User: A tyrosine on one strand of PqqD, a coenzyme PQQ biosynthesis protein from the Terrabacteria group, sits at the heart of this nanobody's modelled site.

Target: MGINFAMRVSVPEDVLIRELDGESVILNLKSERYFGLDEVGTRMWEVLSTSETIADAYQTLLSEYDVVPEQLQSDLDNLLEQLIQNGLINVSN

Starting nanobody: QVQLVESGGGLVQAGGSLRLSCAASERISDGYLMGWFRQAPGKEREFVAAILWSDGSTDYADSVKGRFTISRDNNKNTISLQMNSLKPEDTAVYYCAAFQLDRNGGFGELDAHWGQGTQVTVSS

Structure prediction before any mutation:
């Protein structure tokens, strides 16, 4: 079951991200849990956080990667689900 | 199991300098991100500086850029934080941390190791 790509994303105030060498560490300061993103995940996060909607981010990422559209949609949906489950991102209409 | 021990905290007047050190109990591998965090009374813990063990690349919070320098010593298995031009708002408990990056790709929760902290107090 996928996330509605017409939605917007926001980063909770108590979530910090720091990028080093193309990878990222995300810190959830309230839960005191820490997460990593590889190079691709880091770029997906950047595009998500600077785009108006998830659909806009999806189109940007399609233009950047040589990937079948359905594969990118699945990868983005999976990443978003994990970020939401761990309190690292909010989605809204 | 990696254990981290901070040292070098203390009382210093504004404008002064301190050097914090953090020793790891085991050899730090190339897959670690090491760093310093701080927590002032009544505030949430905040990021200060980080260094990637593999190549020494660094990142800093905006509030400390140009004043603080993180460094590593592979032979001693330590990181250090040189803190210059200290201000009263730098007063906090400083924690050393080590995060093992997930190099298998994608998203993953990191194993985090924390020191017990060292107090830094900057008087006006």
């Amino acid at each position: 079951m996928g996330i509605n790509f017409a939605m917007r994303v926001s980063v909770p105030e108590d979530v910090l991200i720091r990028e080093l060498d193309g990878e990222s560490v995300i810190l959830n300061l309230k839960s005191e849990r820490y997460f990593g993103l590889d190079e691709v995940g880091t770029r997906m996060w950047e595009v998500l956080s600077t785009s108006e909607t998830i659909a806009d981010a999806y189109q940007t990422l399609l233009s950047e990667y040589d990937v079948v559209p359905e594969q990118l949609q699945s990868d983005l949906d999976n990443l978003l689900e994990q970020l939401i489950q761990n309190g690292l991102i909010n989605v809204s209409n | 199991q990696v254990q981290l021990v901070e040292s070098g905290g203390g009382l210093v007047q504004a404008g002064g300098s301190l050097r914090l050190s953090c020793a790891a109990s085991e050899r730090i591998s190339d897959g670690y991100l090491m760093g310093w965090f701080r927590q002032a009374p009544g505030k949430e813990r905040e990021f200060v500086a980080a260094i990637l063990w593999s190549d020494g690349s660094t990142d800093y919070a905006d509030s400390v850029k140009g004043r603080f320098t993180i460094s590593r010593d592979n032979n001693k298995n330590t990181i250090s934080l040189q803190m210059n031009s200290l201000k009263p708002e730098d007063t906090a408990v400083y924690y050393c941390a080590a995060f093992q990056l997930d190099r298998n790709g994608g998203f993953g929760e990191l194993d985090a190791h924390w020191g017990q902290g060292t107090q830094v107090t900057v008087s006006s």

How do they meet?

Reply: That is target Tyr34. The binder's CDR3 loop makes backbone hydrogen bonds with it, Gly36 and Asp38, and sets its own Phe107 into a mostly hydrophobic patch. Numbering is sequential along each chain. All structures and binding effects here are computed estimates, not measurements.

User: The first trial changes binder CDR3 glycine 105 to valine, glycine 106 to leucine and glycine 108 to leucine. What affinity change is expected?

Reply: None to speak of. The backbone bonds persist, Val105 adds one to target Asp38, and Leu106 reaches target Gly41 and Leu79. Only improvements carry forward, so the starting design stays.

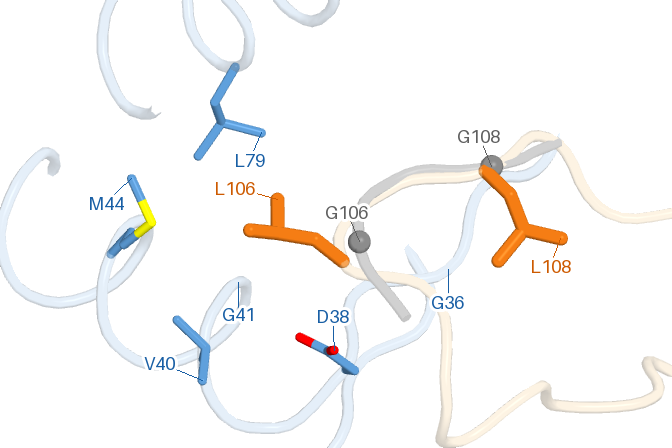
Glycines 106 and 108 to leucine near target Gly36, Asp38 and Leu79, with old side chains gray, new ones orange and target residues blue. The close-ups each come from a single predicted structure, whose polar contacts are dashed; some don't hold up in repeat predictions, and the text doesn't count them.

User: Does binder leucine 110 to glycine compromise binding?

Reply: Yes, in the prediction. This CDR3 leucine lies against target Val25, Tyr34, Phe35 and Gly36. Without it the binder cannot be placed reliably, suggesting that its packing anchors the loop.

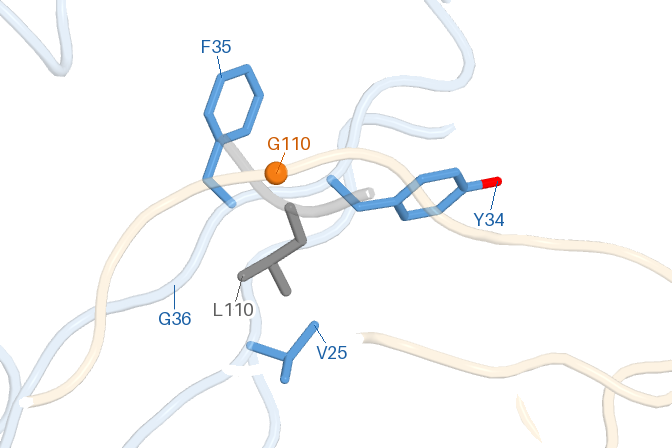
Leucine 110 to glycine, overlaid on the earlier pose, beside target Val25 and Tyr34.

User: What happens with binder glycine 106 to arginine?

Reply: Binding likely stays put. Arginine keeps the backbone bond to target Asp38, adds salt bridges to Asp38 and Asp75, and meets the helix at Val40, Gly41 and Met44. The extra contacts bring no evident gain.

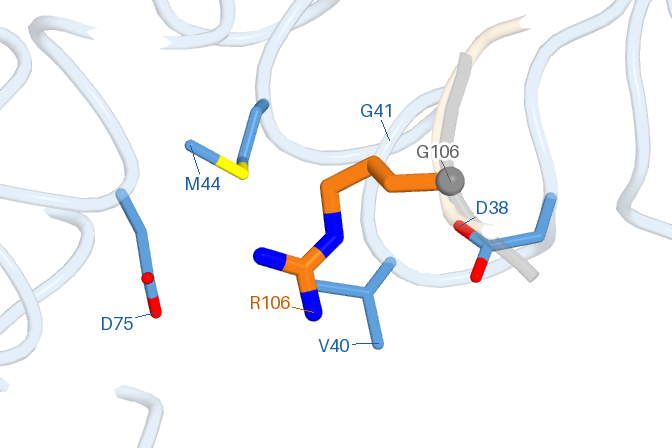
Glycine 106 to arginine near target Asp38, Met44 and Asp75.

User: Is binder arginine 103 to proline harmful or helpful?

Reply: Neither, by prediction. This CDR3 position loses its contact with target Glu23, which seems dispensable.

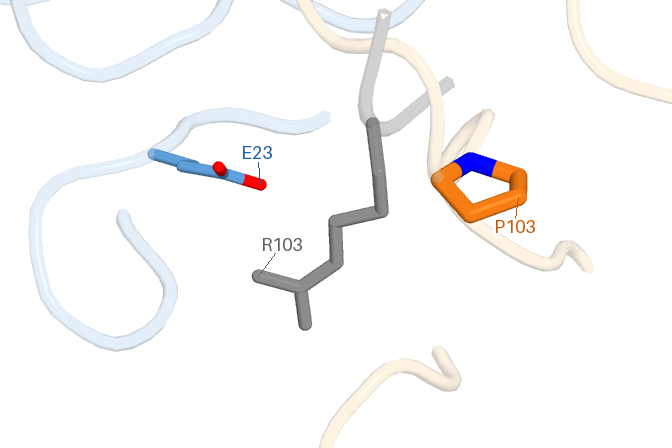
Arginine 103 to proline near target Glu23.

User: What affinity change is expected from binder arginine 103 to lysine, glycine 106 to tyrosine and glutamate 109 to valine?

Reply: A decrease, and the pose becomes uncertain. Valine cannot keep Glu109's salt bridge with target Arg33, a plausible cause, though this trial isolates none of these CDR3 swaps.

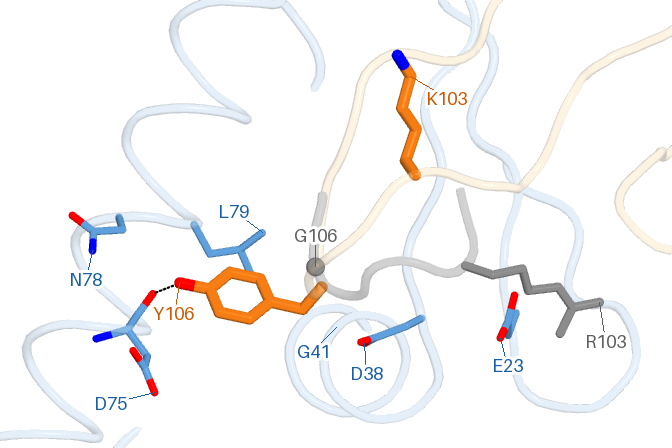
Glycine 106 to tyrosine and arginine 103 to lysine near target Glu23, Asp38 and Leu79.

User: Tell me if binder aspartate 59 to glutamate, leucine 101 to lysine and phenylalanine 107 to leucine compromise binding.

Reply: They are predicted to, leaving no dependable pose. Beforehand, CDR2's Asp59 pairs with target Arg18, Leu101 grazes target Val25, and Phe107 nestles among target Phe35, Leu37, Leu79, Gln82, Leu83 and Leu88. Leucine may underfill that patch, but any of the swaps could be responsible.

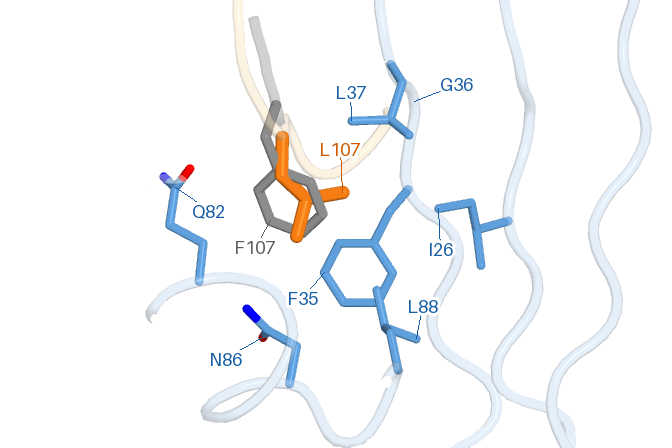
Phenylalanine 107 to leucine near target Phe35, Leu37 and Leu88.

User: What happens with binder serine 57 to glycine?

Reply: Binding likely holds steady. This CDR2 serine only brushes target Leu20, so glycine has little contact to lose.

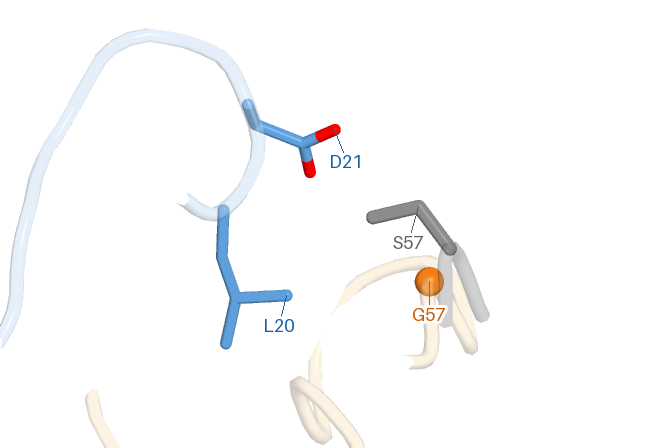
Serine 57 to glycine near target Leu20 and Asp21.

User: Does binder leucine 33 to arginine harm or help the complex?

Reply: The prediction is harm. This CDR1 leucine rests on target Leu20 and Val25, whereas arginine only skims Leu20. The binder shifts: its Leu110 leaves target Val25, and its Trp114 moves from target Tyr34 to Leu27. A long, charged side chain probably suits this greasy surface poorly.

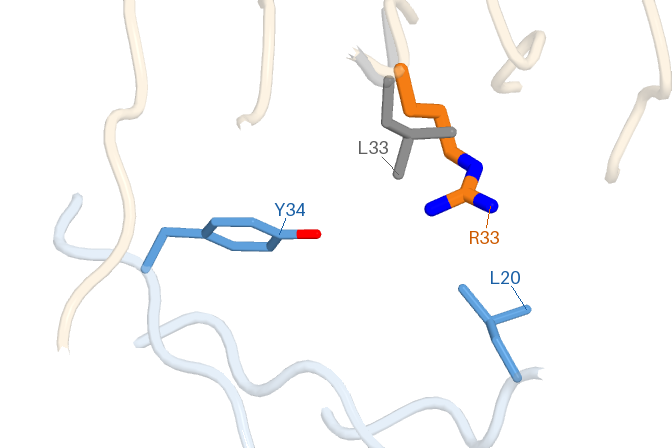
Leucine 33 to arginine near target Leu20 and Tyr34, with the old binder overlaid on the new pose.

User: How should affinity change with binder alanine 50 to valine, leucine 52 to glutamine and phenylalanine 107 to tyrosine?

Reply: Little change is expected. In CDR2, Val50 just reaches target Leu16, and Gln52 trades a faint Leu20 contact for hydrogen bonds to target Arg18 and Glu19's backbone. Tyr107 keeps target Phe35, Leu37 and Leu79 but loses the rest of its patch. Target Tyr34 gains hydrogen bonds while binder Leu110 and Trp114 lose packing, so gains and losses may cancel.

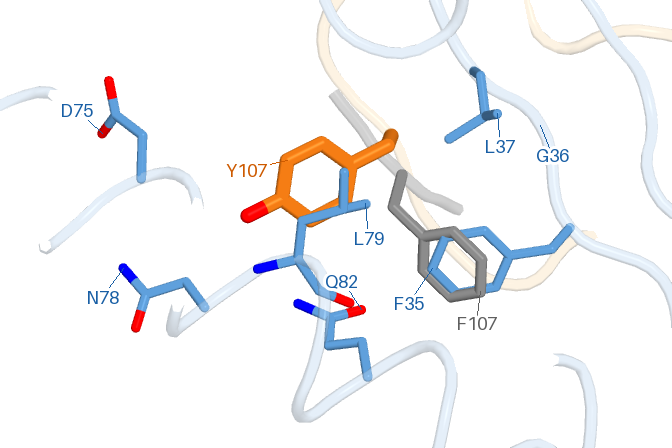
Phenylalanine 107 to tyrosine near target Phe35, Leu37 and Leu79.

User: Does binder leucine 101 to asparagine compromise binding?

Reply: No, predicted binding is intact. This CDR3 position merely exchanges a glancing contact with target Val25 for one with Glu23.

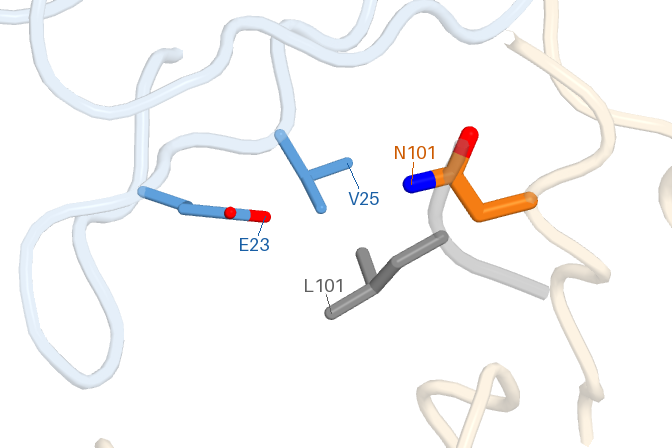
Leucine 101 to asparagine near target Glu23 and Val25.

User: What happens with binder glycine 31 to serine, arginine 103 to phenylalanine and glycine 106 to arginine?

Reply: Binding likely goes up, making this the best design so far. Position 103 leaves target Glu23 to cover Gly36, Leu37 and Asp38. Arg106 again pairs with target Asp38 and meets the helix, while CDR1's Ser31 newly grazes target Leu20. Arg106 alone is neutral, so the ring's packing is a plausible contributor, though it is not isolated.

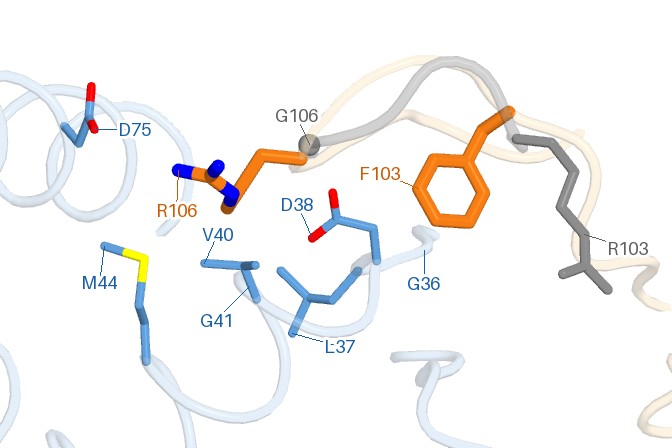
Glycine 106 to arginine and arginine 103 to phenylalanine near target Gly36, Leu37 and Asp38.

User: On that design, is glutamine 100 to arginine harmful or helpful?

Reply: Roughly neutral, as modelled. Neither side chain at this CDR3 position steadily touches the target, and glutamine stays.

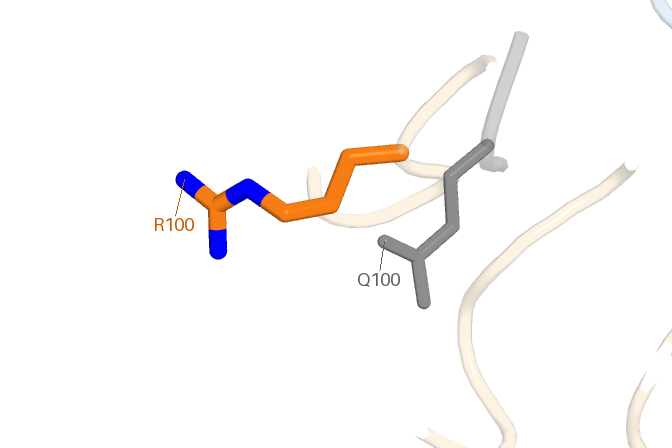
Glutamine 100 to arginine, with no target residue close enough to draw.

User: What affinity change is expected from binder leucine 33 to valine, phenylalanine 103 to isoleucine and leucine 110 to tyrosine?

Reply: A large decrease. Position 33 moves from target Leu27, its partner in the best design so far, to Leu20. Ile103 loses target Asp38, Tyr110 loses target Val25, and framework Phe47 leaves target Leu16. The fit seems to loosen widely, and no single swap can be blamed.

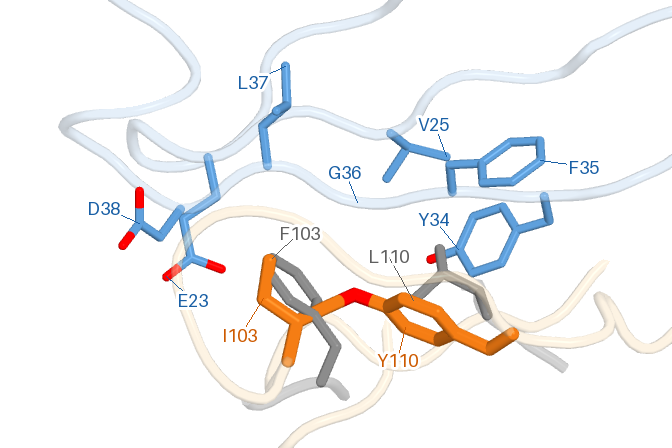
Leucine 110 to tyrosine and phenylalanine 103 to isoleucine near target Val25, Tyr34 and Asp38.

User: Tell me if binder arginine 106 to asparagine compromises binding.

Reply: It doesn't; predicted binding strengthens, and the swap is kept. Asparagine retains the backbone bond to target Asp38 and replaces the salt bridge with a hydrogen bond, giving up target Gly41 and Met44. A compact polar group may engage Asp38 at less cost than a long, flexible one.

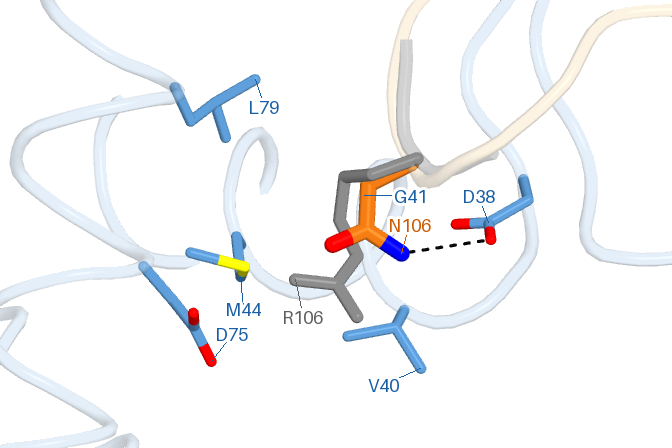
Arginine 106 to asparagine near target Asp38 and Val40.

User: What happens with binder aspartate 55 to serine?

Reply: Binding likely goes up sharply, giving a new best design so far. CDR2's Asp55 sits near target Asp21, negative against negative. Serine hydrogen-bonds to Asp21 instead, and binder Ser57 joins in, apparently turning repulsion into attraction.

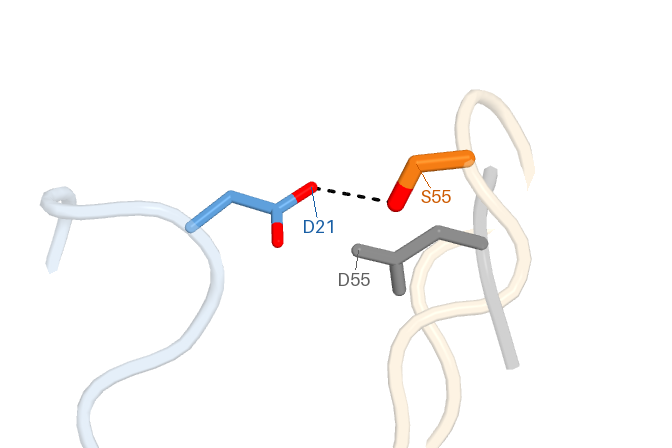
Aspartate 55 to serine near target Asp21.

User: Is binder serine 55 to arginine harmful or helpful?

Reply: Neither, in the prediction, so serine stays. A salt bridge replaces the hydrogen bond to target Asp21. Since both serve about equally, removing the like charge is probably what matters most.

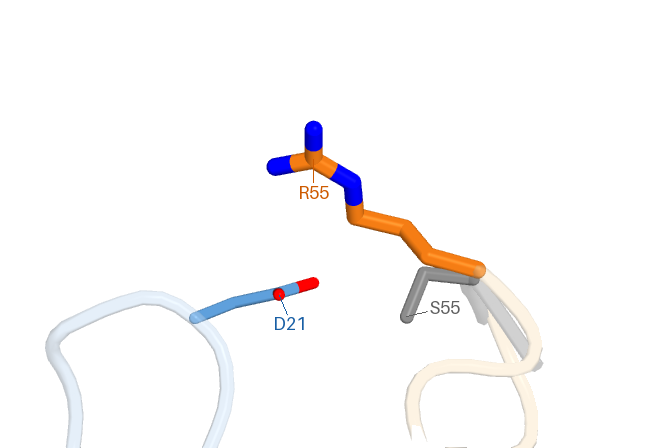
Serine 55 to arginine near target Asp21.

User: Which design is best overall?

Reply: The one combining glycine 31 to serine, aspartate 55 to serine, arginine 103 to phenylalanine and glycine 106 to asparagine. It is predicted to bind far better than the start, with a confidently modelled interface.

Final nanobody: QVQLVESGGGLVQAGGSLRLSCAASERISDSYLMGWFRQAPGKEREFVAAILWSSGSTDYADSVKGRFTISRDNNKNTISLQMNSLKPEDTAVYYCAAFQLDFNGNFGELDAHWGQGTQVTVSS

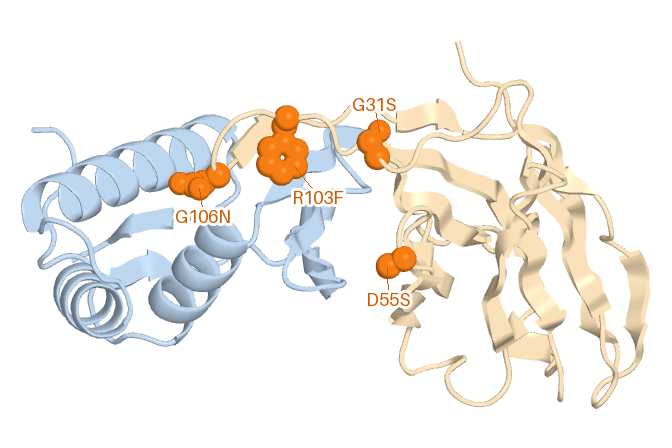
The final complex, target pale blue and binder pale orange, with side chains that differ from the start as orange spheres.

User: What does this target want from a binder?

Reply: The predictions favor a CDR3 whose backbone bonds to target Tyr34, Gly36 and Asp38. On the binder, they favor leucine at 110, an aromatic ring at 107 and compact, polar asparagine at 106, probably supported by Phe103 and Glu109, though the evidence for 103, 107 and 109 comes from combined swaps. Elsewhere they favor hydrophobic Leu33 against target Leu20 and Val25, and a hydrogen-bond donor or positive charge at 55 facing target Asp21. They argue against stripping the side chain from binder position 110, putting arginine at 33, or leaving an acid at 55.